Client: The target is a bacterial MbtH-like domain-containing protein: MDELEDRRLYHVVVNDEEQYSIWADGSEIPAGWRTAGFTGDRAACLAHIEQVWTDLRPRSLREWAASNA

The starting minibinder is: QKLSKKVQKLLRKLQRYIENNDPDSAKAVQFNIIVKRIEKHPIPLEEIAAFLQELIEAFEDDEELVELAEELLDAVAEQLEEEEQ

Folding the sequences together gives this model.
């Protein structure tokens, strides 16, 4: 049963803080999130996130840190 | 920057709670991804605190999750004070 979910398609999604997650295909993307334009199995989505989400800090924290440097 | 054992234990506890009780929200999945990365490659404690504050705001109706996140936030703050002194 659980193996079906591991082979399921996911969308990489992103929020306004430039933070990333995945969301199962066939489910409505929740409010506050939008597609980042990548779809694949769970492993492919996580690998894509590794490539694009290099600074884990939320966007607001990065801006605060830049202002206080 | 090295996480204290207390912080590490609380991170694992919080991760398991999210996996078992609230796996269906994109925010919970995002936080689980962050926790797994932190365990492999620790990040600055300030970033961990920001994630925890965001988690608390996002899930304030989940009393048990908030309690775990607050406990972890306290441990992070304690370590930050020790490192600044």
């Amino acid at each position: 049963m659980d193996e079906l979910e591991d082979r399921r398609l996911y969308h990489v999604v992103v929020n306004d803080e430039e933070q990333y997650s995945i969301w199962a295909d066939g489910s409505e993307i929740p409010a506050g999130w939008r597609t980042a334009g990548f779809t694949g199995d769970r492993a492919a989505c996580l690998a894509h996130i590794e490539q694009v989400w290099t600074d884990l800090r939320p966007r607001s924290l990065r801006e605060w840190a830049a202002s206080n440097a | 920057q090295k996480l204290s054992k207390k912080v590490q234990k609380l991170l694992r506890k919080l991760q398991r709670y999210i996996e078992n009780n609230d796996p269906d929200s994109a925010k919970a999945v995002q936080f689980n991804i962050i926790v797994k990365r932190i365990e492999k490659h620790p990040i600055p404690l300030e970033e961990i605190a920001a994630f925890l504050q965001e988690l608390i705001e996002a899930f304030e109706d989940d009393e048990e999750l908030v309690e775990l996140a607050e406990e972890l936030l306290d441990a992070v703050a304690e370590q930050l004070e020790e490192e600044e002194q």

Consultant: Every structure and outcome here comes from a prediction model, and none has been tested experimentally.

Client: What does Ile34Val/Glu47Lys do in the first round?

Consultant: It comes out behind in the prediction, so the starting design remains the current lead. Ile34, in the binder's second helix, rested against target Trp53, and Glu47, in the third, formed a salt bridge with target Arg57. The variant cannot be placed reliably. Valine shortens one contact and lysine could repel the arginine, so either might be responsible.

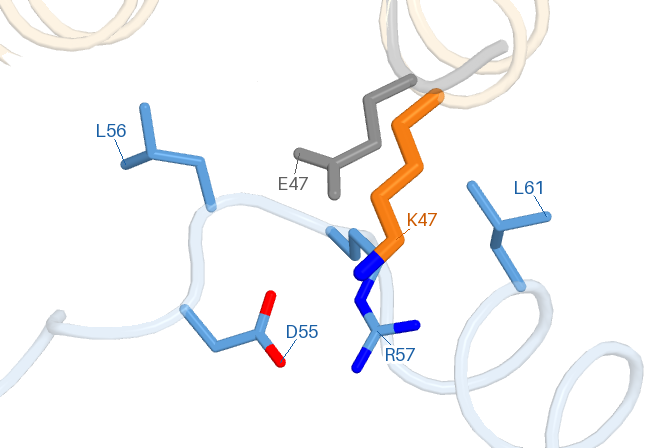
Glu47Lys is laid onto the earlier pose near target Asp55 and Arg57, with the old side chain gray, the new one orange and target residues blue. These views use one predicted model apiece and draw its polar contacts as dashes; the text goes by what most predictions agree on, which may be fewer bonds.

Client: How about Gln30Met?

Consultant: The modelled interface improves, making this the current lead. Like the glutamine, Met30 lies against target Gln19, Trp33 and Trp53, and its flexible, nonpolar chain probably suits the tryptophans better. A backbone hydrogen bond to target Ser21 drops out, while binder His41 gains a hydrogen bond to target Glu50.

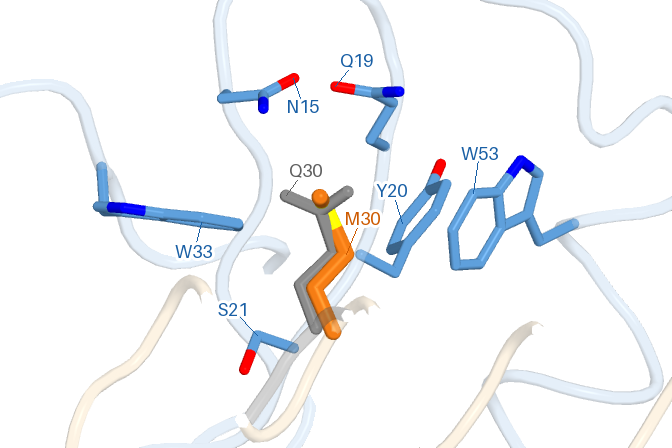
Gln30Met is shown with target Gln19, Trp33 and Trp53.

Client: And Asp24Arg/Ala26Glu/Met30Gly?

Consultant: Predicted affinity decreases sharply, and no dependable binding position emerges. Binder loop residue Asp24 only grazed target Trp23, but Ala26 nestled against target Trp23 and Trp33. Putting a charge there while removing the Met30 side chain plausibly disrupts the aromatic patch, though the effects cannot be separated.

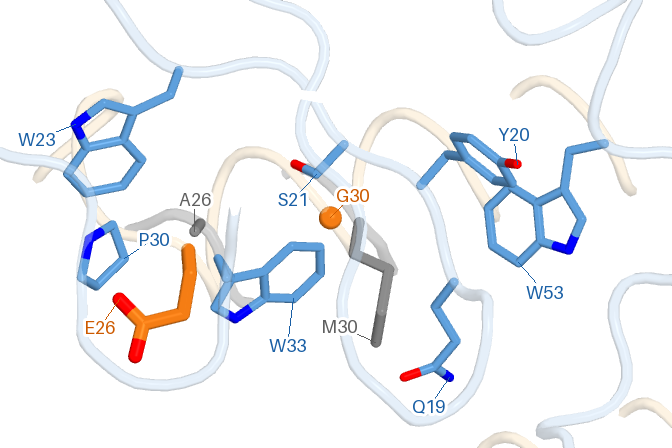
Ala26Glu and Met30Gly appear with target Trp23, Trp33 and Trp53.

Client: What happens with Glu54Ser?

Consultant: It is predicted to be beneficial and is carried forward. Serine, in the third helix, keeps the hydrogen bond to target Gln19 and adds contact with target Pro58. Binder Phe51 now meets target Trp53, although the His41 bond is lost. A shorter polar side chain may let this helix settle closer.

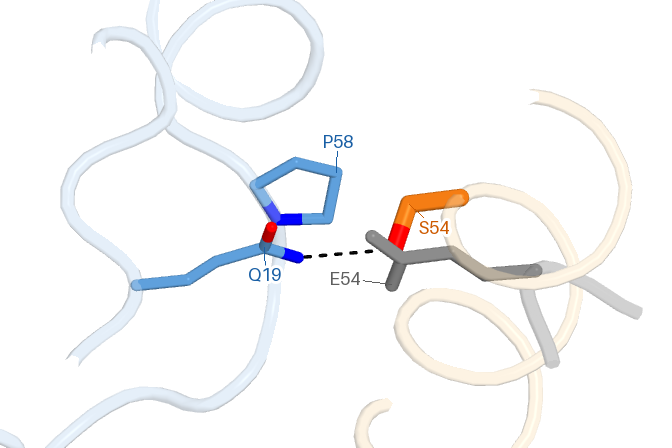
Glu54Ser is shown with target Gln19 and Pro58.

Client: What about Glu47Thr?

Consultant: That is expected to hurt, so Glu47 stays. In the current lead, the glutamate hydrogen-bonds to the backbone of target Leu56, despite the nearby negative charge of target Asp55. Threonine touches target Leu56 and Arg57 but loses that bond, perhaps for lack of reach. The binder also loses Phe51's contact with target Trp53 and Met30's backbone bond to target Ser21, which the lead had regained.

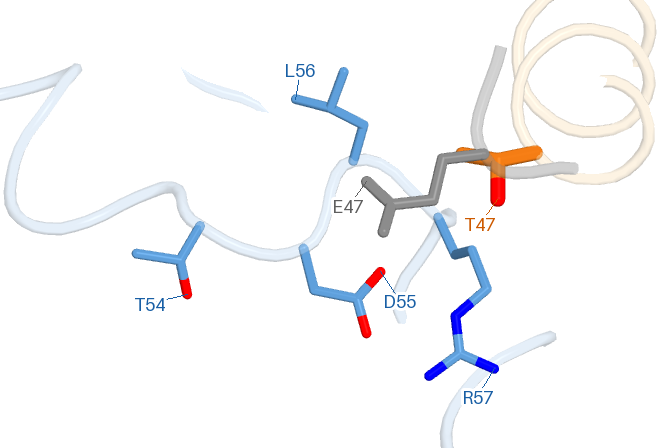
Glu47Thr appears beside target Asp55, Leu56 and Arg57.

Client: How does Lys27Ile/Ile34Lys/Lys40Glu fare?

Consultant: It falls far behind in the prediction, without a trustworthy pose. Of these second-helix residues, Lys27 merely brushed target Trp33, Ile34 lay against target Trp53 and Leu56, and Lys40 formed a salt bridge with target Glu50. Burying a lysine and turning a salt bridge into repulsion are both plausible causes.

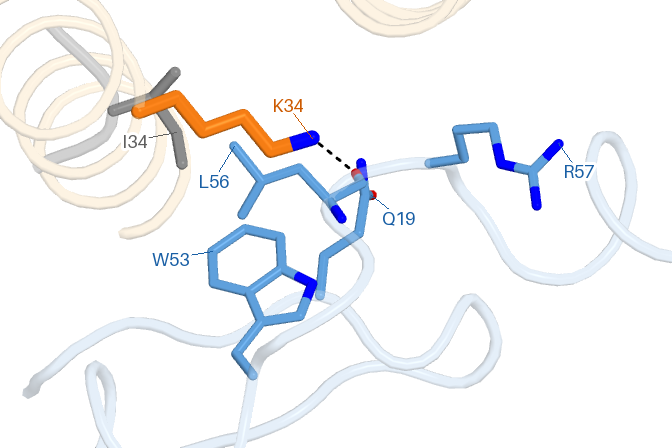
Ile34Lys is shown with target Trp53 and Leu56.

Client: And Glu47Tyr/Phe51Leu?

Consultant: The modelled interface deteriorates. Tyr47 lies against target Arg57 without the glutamate's bond to the target backbone, and Leu51 trades target Trp53 for Leu56 and Pro58. Binder Ile34 and Ile43 lose target Leu56, and the Lys40 salt bridge goes. That wider rearrangement may explain the result, but neither replacement can be singled out.

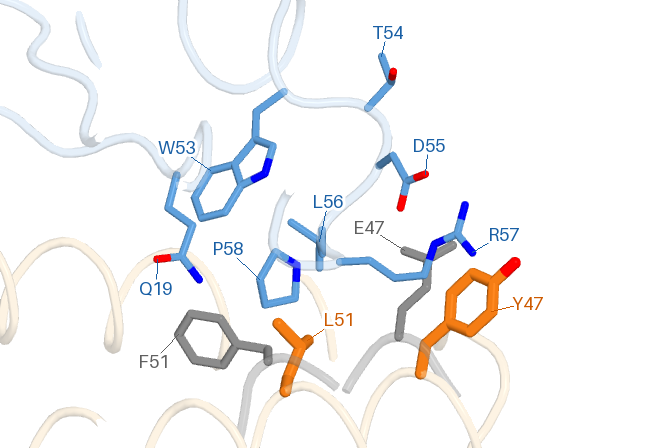
Glu47Tyr and Phe51Leu appear with target Trp53, Leu56, Arg57 and Pro58.

Client: What does Ser54Ile do?

Consultant: It is predicted to be strongly deleterious. Isoleucine still touches target Pro58 but cannot hydrogen-bond to target Gln19, as both glutamate and serine did. Binder Ile34 and Ile43 also lose target Leu56. This position seems to need a polar partner for the glutamine.

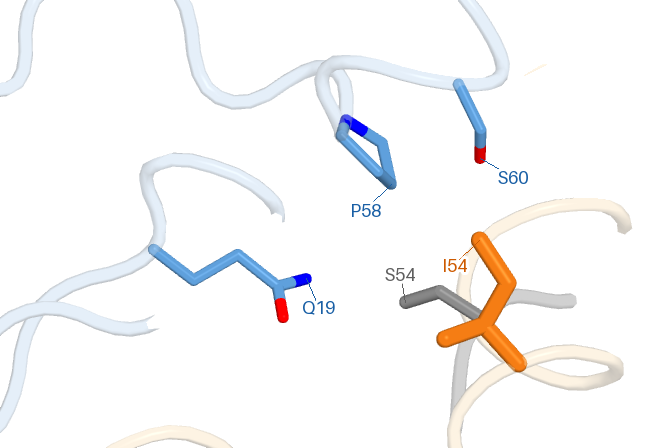
Ser54Ile is shown with target Gln19 and Pro58.

Client: How about Ala26Arg/Lys27Tyr/Ala50Gly?

Consultant: The combination comes out behind in the prediction. Arg26 keeps the alanine's contacts and extends to target Pro30, Tyr27 settles against target Trp33, and Gly50, in the third helix, gives up target Arg57. Binder Met30 loses its backbone bond to target Ser21, so the added bulk may displace the second helix.

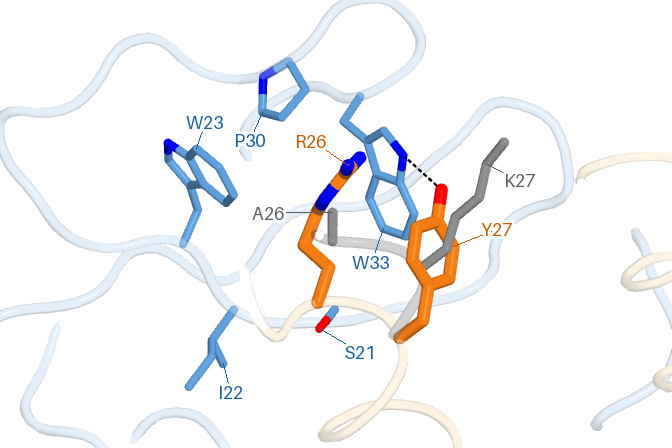
Ala26Arg and Lys27Tyr appear with target Trp23, Pro30 and Trp33.

Client: And Ala50Trp?

Consultant: Predicted affinity decreases. Tryptophan reaches target Leu61 in place of Arg57, while binder Met30 loses its backbone bond, Ile43 leaves target Leu56 and Glu47 loses contact with target Asp55. The large ring probably pushes the binder out of its fit.

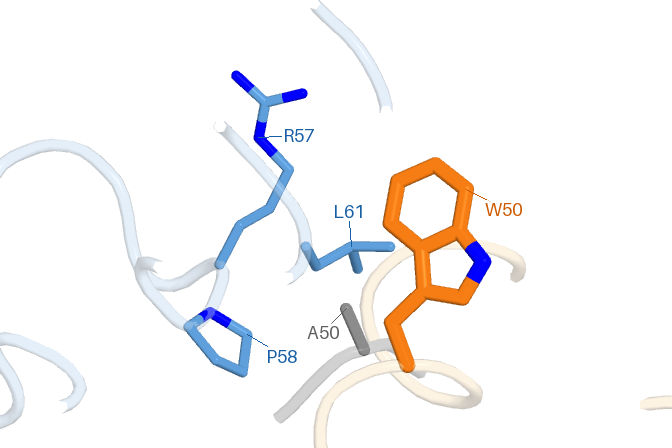
Ala50Trp is shown with target Arg57, Pro58 and Leu61.

Client: What happens with Met30Gln, now that Ser54 is present?

Consultant: The reversal is expected to hurt, so Met30 stays. Glutamine adds a hydrogen bond to the backbone of target Tyr20, and binder Lys27 gains one to target Gln19, but position 30 no longer lies against target Gln19 and Trp33. Nonpolar coverage appears to be worth more here than extra hydrogen bonds.

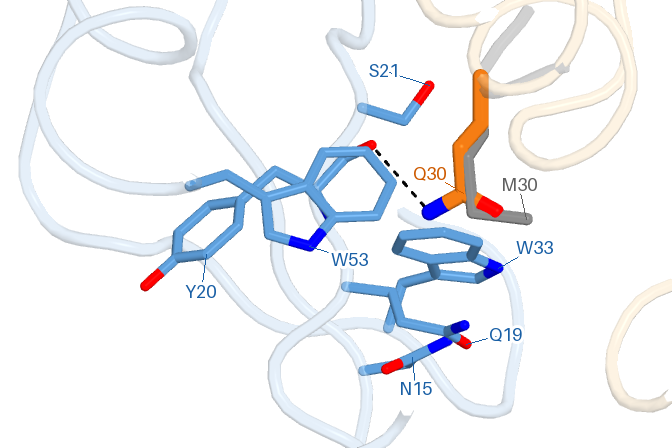
Met30Gln appears with target Gln19, Tyr20, Trp33 and Trp53.

Client: What about Lys27Phe/Met30Phe/Ser54Val?

Consultant: It is predicted to hurt badly, leaving the binder's placement uncertain. Valine cannot make serine's bond to target Gln19, and a rigid ring may not fit where Met30 lay among target Tyr20, Trp33 and Trp53. The role of Phe27, replacing a marginal contact, is unclear.

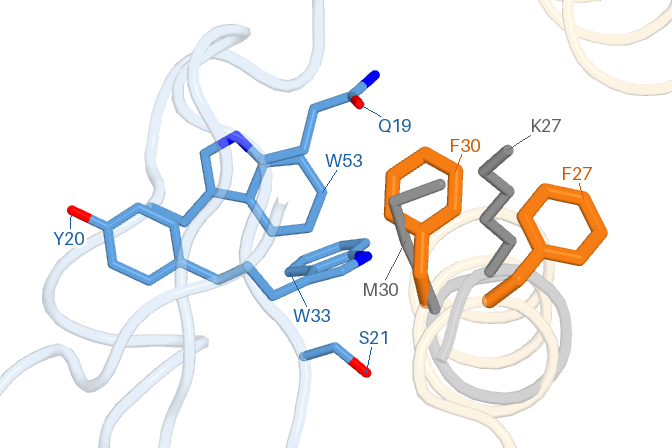
Met30Phe and Lys27Phe are shown with target Tyr20, Trp33 and Trp53.

Client: And Lys27Tyr/Ala50Gly, keeping Ala26?

Consultant: This pair comes out ahead in the prediction and becomes the current lead. Tyr27 rests against target Trp33, which lysine hardly reached, while Gly50 leaves target Arg57 and only skims Pro58 and Leu61. Aromatic contact or extra room could each contribute. Since the earlier triple differed only by Ala26Arg, the arginine accounts for that setback.

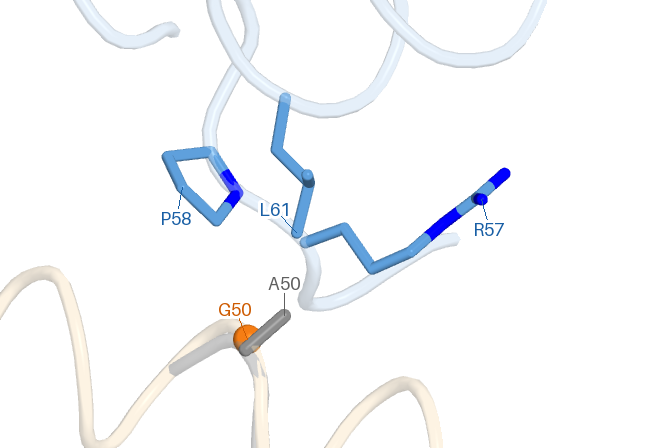
Ala50Gly appears with target Arg57, Pro58 and Leu61.

Client: How does His41Asn/Ala49Met/Leu65Phe fare?

Consultant: The modelled interface improves, and all three are carried forward. The contacts do not explain why. Loop residue 41 just grazes target Glu50 before and after, and binder positions 49 and 65, in the third and fourth helices, make no lasting contact with the target.

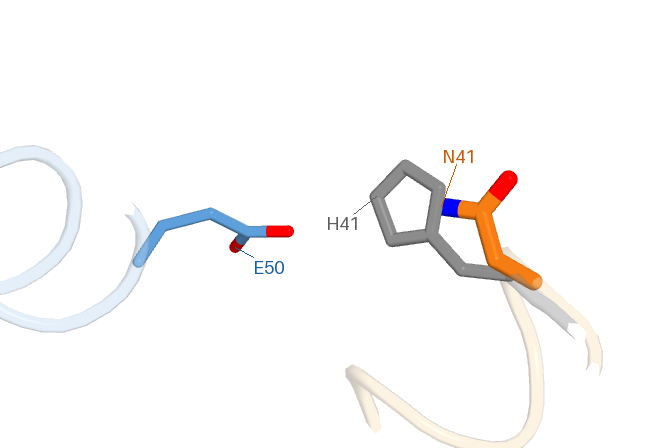
His41Asn is shown with target Glu50.

Client: What does Asn41Phe/Phe51Trp do?

Consultant: It is predicted to be neutral, so the current lead stands. Position 41 remains at the fringe of target Glu50, and Trp51 meets target Trp53 as phenylalanine did. Either ring seems able to supply that contact.

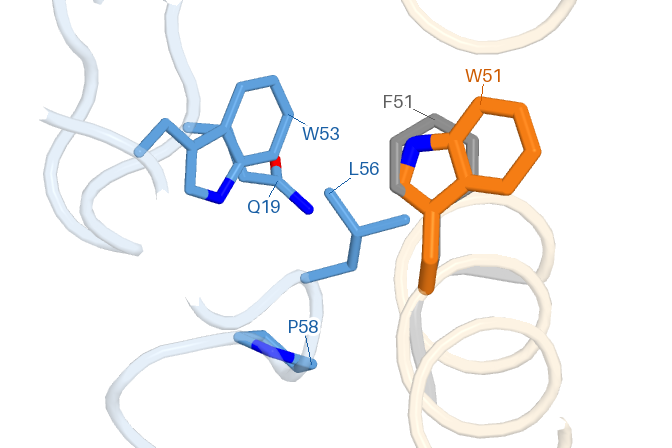
Phe51Trp appears with target Trp53, Leu56 and Pro58.

Client: And Gln53Phe?

Consultant: Predicted affinity is essentially unchanged, and the replacement is not kept. Binder Gln53, in the third helix, scarcely reached target Leu61, and phenylalanine finds no steady partner, so there is apparently little to gain or lose.

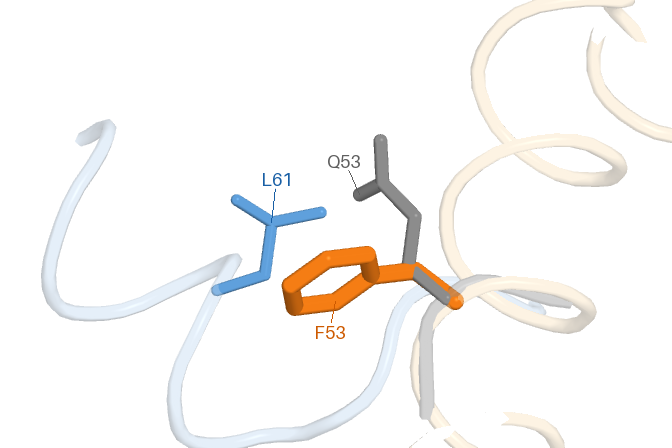
Gln53Phe is shown with target Leu61.

Client: How about Arg37Met/Ile43Met/Glu47Leu?

Consultant: The modelled interface deteriorates severely, and no reliable pose remains. Binder Arg37, in the second helix, and Glu47 hydrogen-bonded to the backbone of target Trp53 and Leu56 respectively, while loop residue Ile43 touched target Leu56. The nonpolar side chains can make neither bond, a likely cause, though no single replacement is isolated.

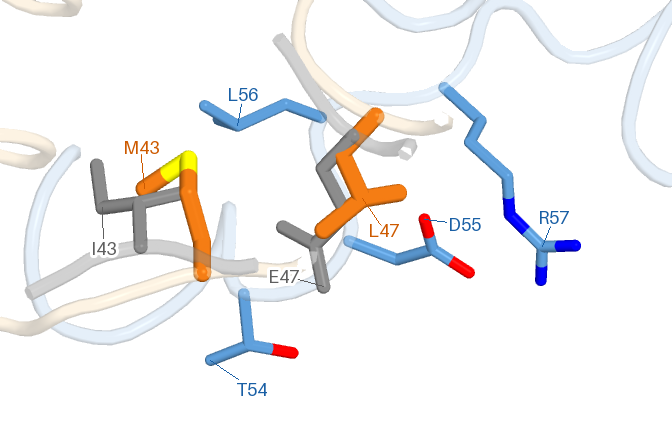
Glu47Leu and Ile43Met appear with target Asp55, Leu56 and Arg57.

Client: What happens with Ile33Phe/Ile43Met/Glu47Tyr?

Consultant: It comes out far behind in the prediction. In the second helix, Phe33 keeps isoleucine's contact with target Leu46 and adds Ser21, Ile49 and Trp53, while Met43 still touches target Leu56. However, Tyr47 lacks the bond to that leucine's backbone, and the Lys40 salt bridge disappears. The new contacts apparently cannot offset those losses, or the rings crowd the interface.

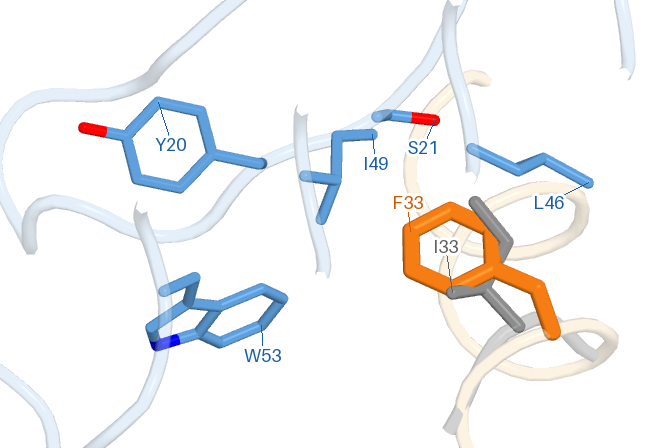
Ile33Phe is shown with target Ser21, Leu46, Ile49 and Trp53.

Client: And Phe51Tyr?

Consultant: It is predicted to be deleterious and is dropped. Phenylalanine sat against target Trp53, whereas tyrosine only brushes it and target Gln19, Leu56 and Pro58. Since tryptophan was tolerated in a paired replacement, the hydroxyl is a likelier problem than size alone.

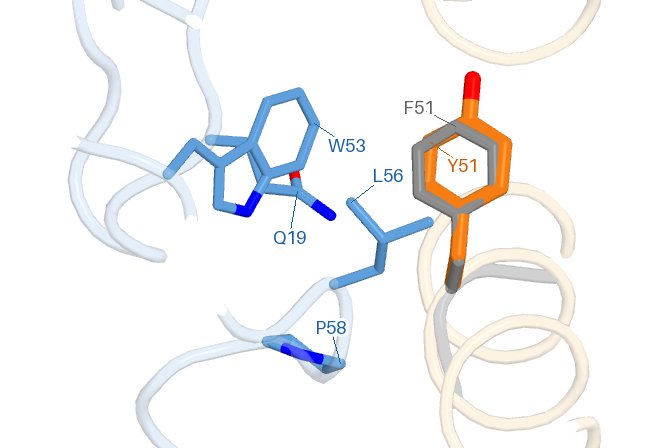
Phe51Tyr appears with target Gln19, Trp53, Leu56 and Pro58.

Client: Which design is best overall?

Consultant: The one carrying Lys27Tyr/Gln30Met/His41Asn/Ala49Met/Ala50Gly/Glu54Ser/Leu65Phe, which comes out far ahead of the start, with a confidently predicted interface. Its sequence is: QKLSKKVQKLLRKLQRYIENNDPDSAYAVMFNIIVKRIEKNPIPLEEIMGFLQSLIEAFEDDEEFVELAEELLDAVAEQLEEEEQ

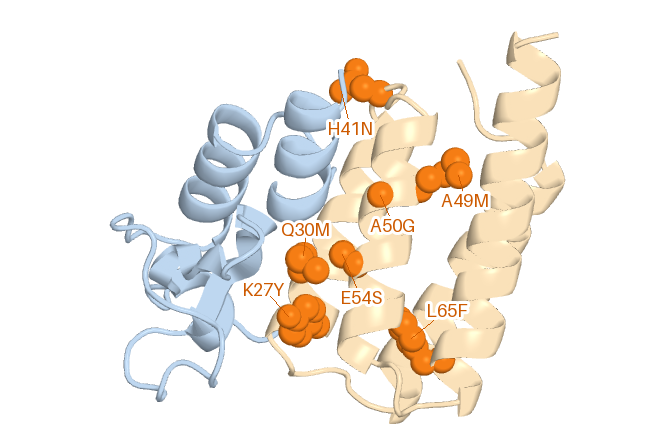
The final complex shows the target in pale blue and the binder in pale orange, with side chains that differ from the start as orange spheres.

Client: What does this target want from a binder?

Consultant: The predictions favor nonpolar and aromatic side chains over the target's tryptophans. On the binder, that means small Ala26 against target Trp23 and Trp33, flexible Met30 and aromatic Phe51 against target Trp53, and probably Tyr27 against target Trp33. Binder Ile33 covers target Leu46, and Ile34 and Ile43 cover target Leu56.

Around these, they favor well-placed polar partners: a small hydrogen-bonding residue at binder position 54 for target Gln19, and Glu47 for the backbone of target Leu56. Binder Arg37 bonds to the backbone of target Trp53, and Lys40 pairs with target Glu50. Both look worth keeping, although they and the isoleucines were only replaced in combinations.

The predictions argue against arginine at binder position 26, a large side chain at 50, tyrosine at 51, a nonpolar residue at 54, and giving up the glutamate at 47. Extra contacts are not expected to help when they cost these existing interactions.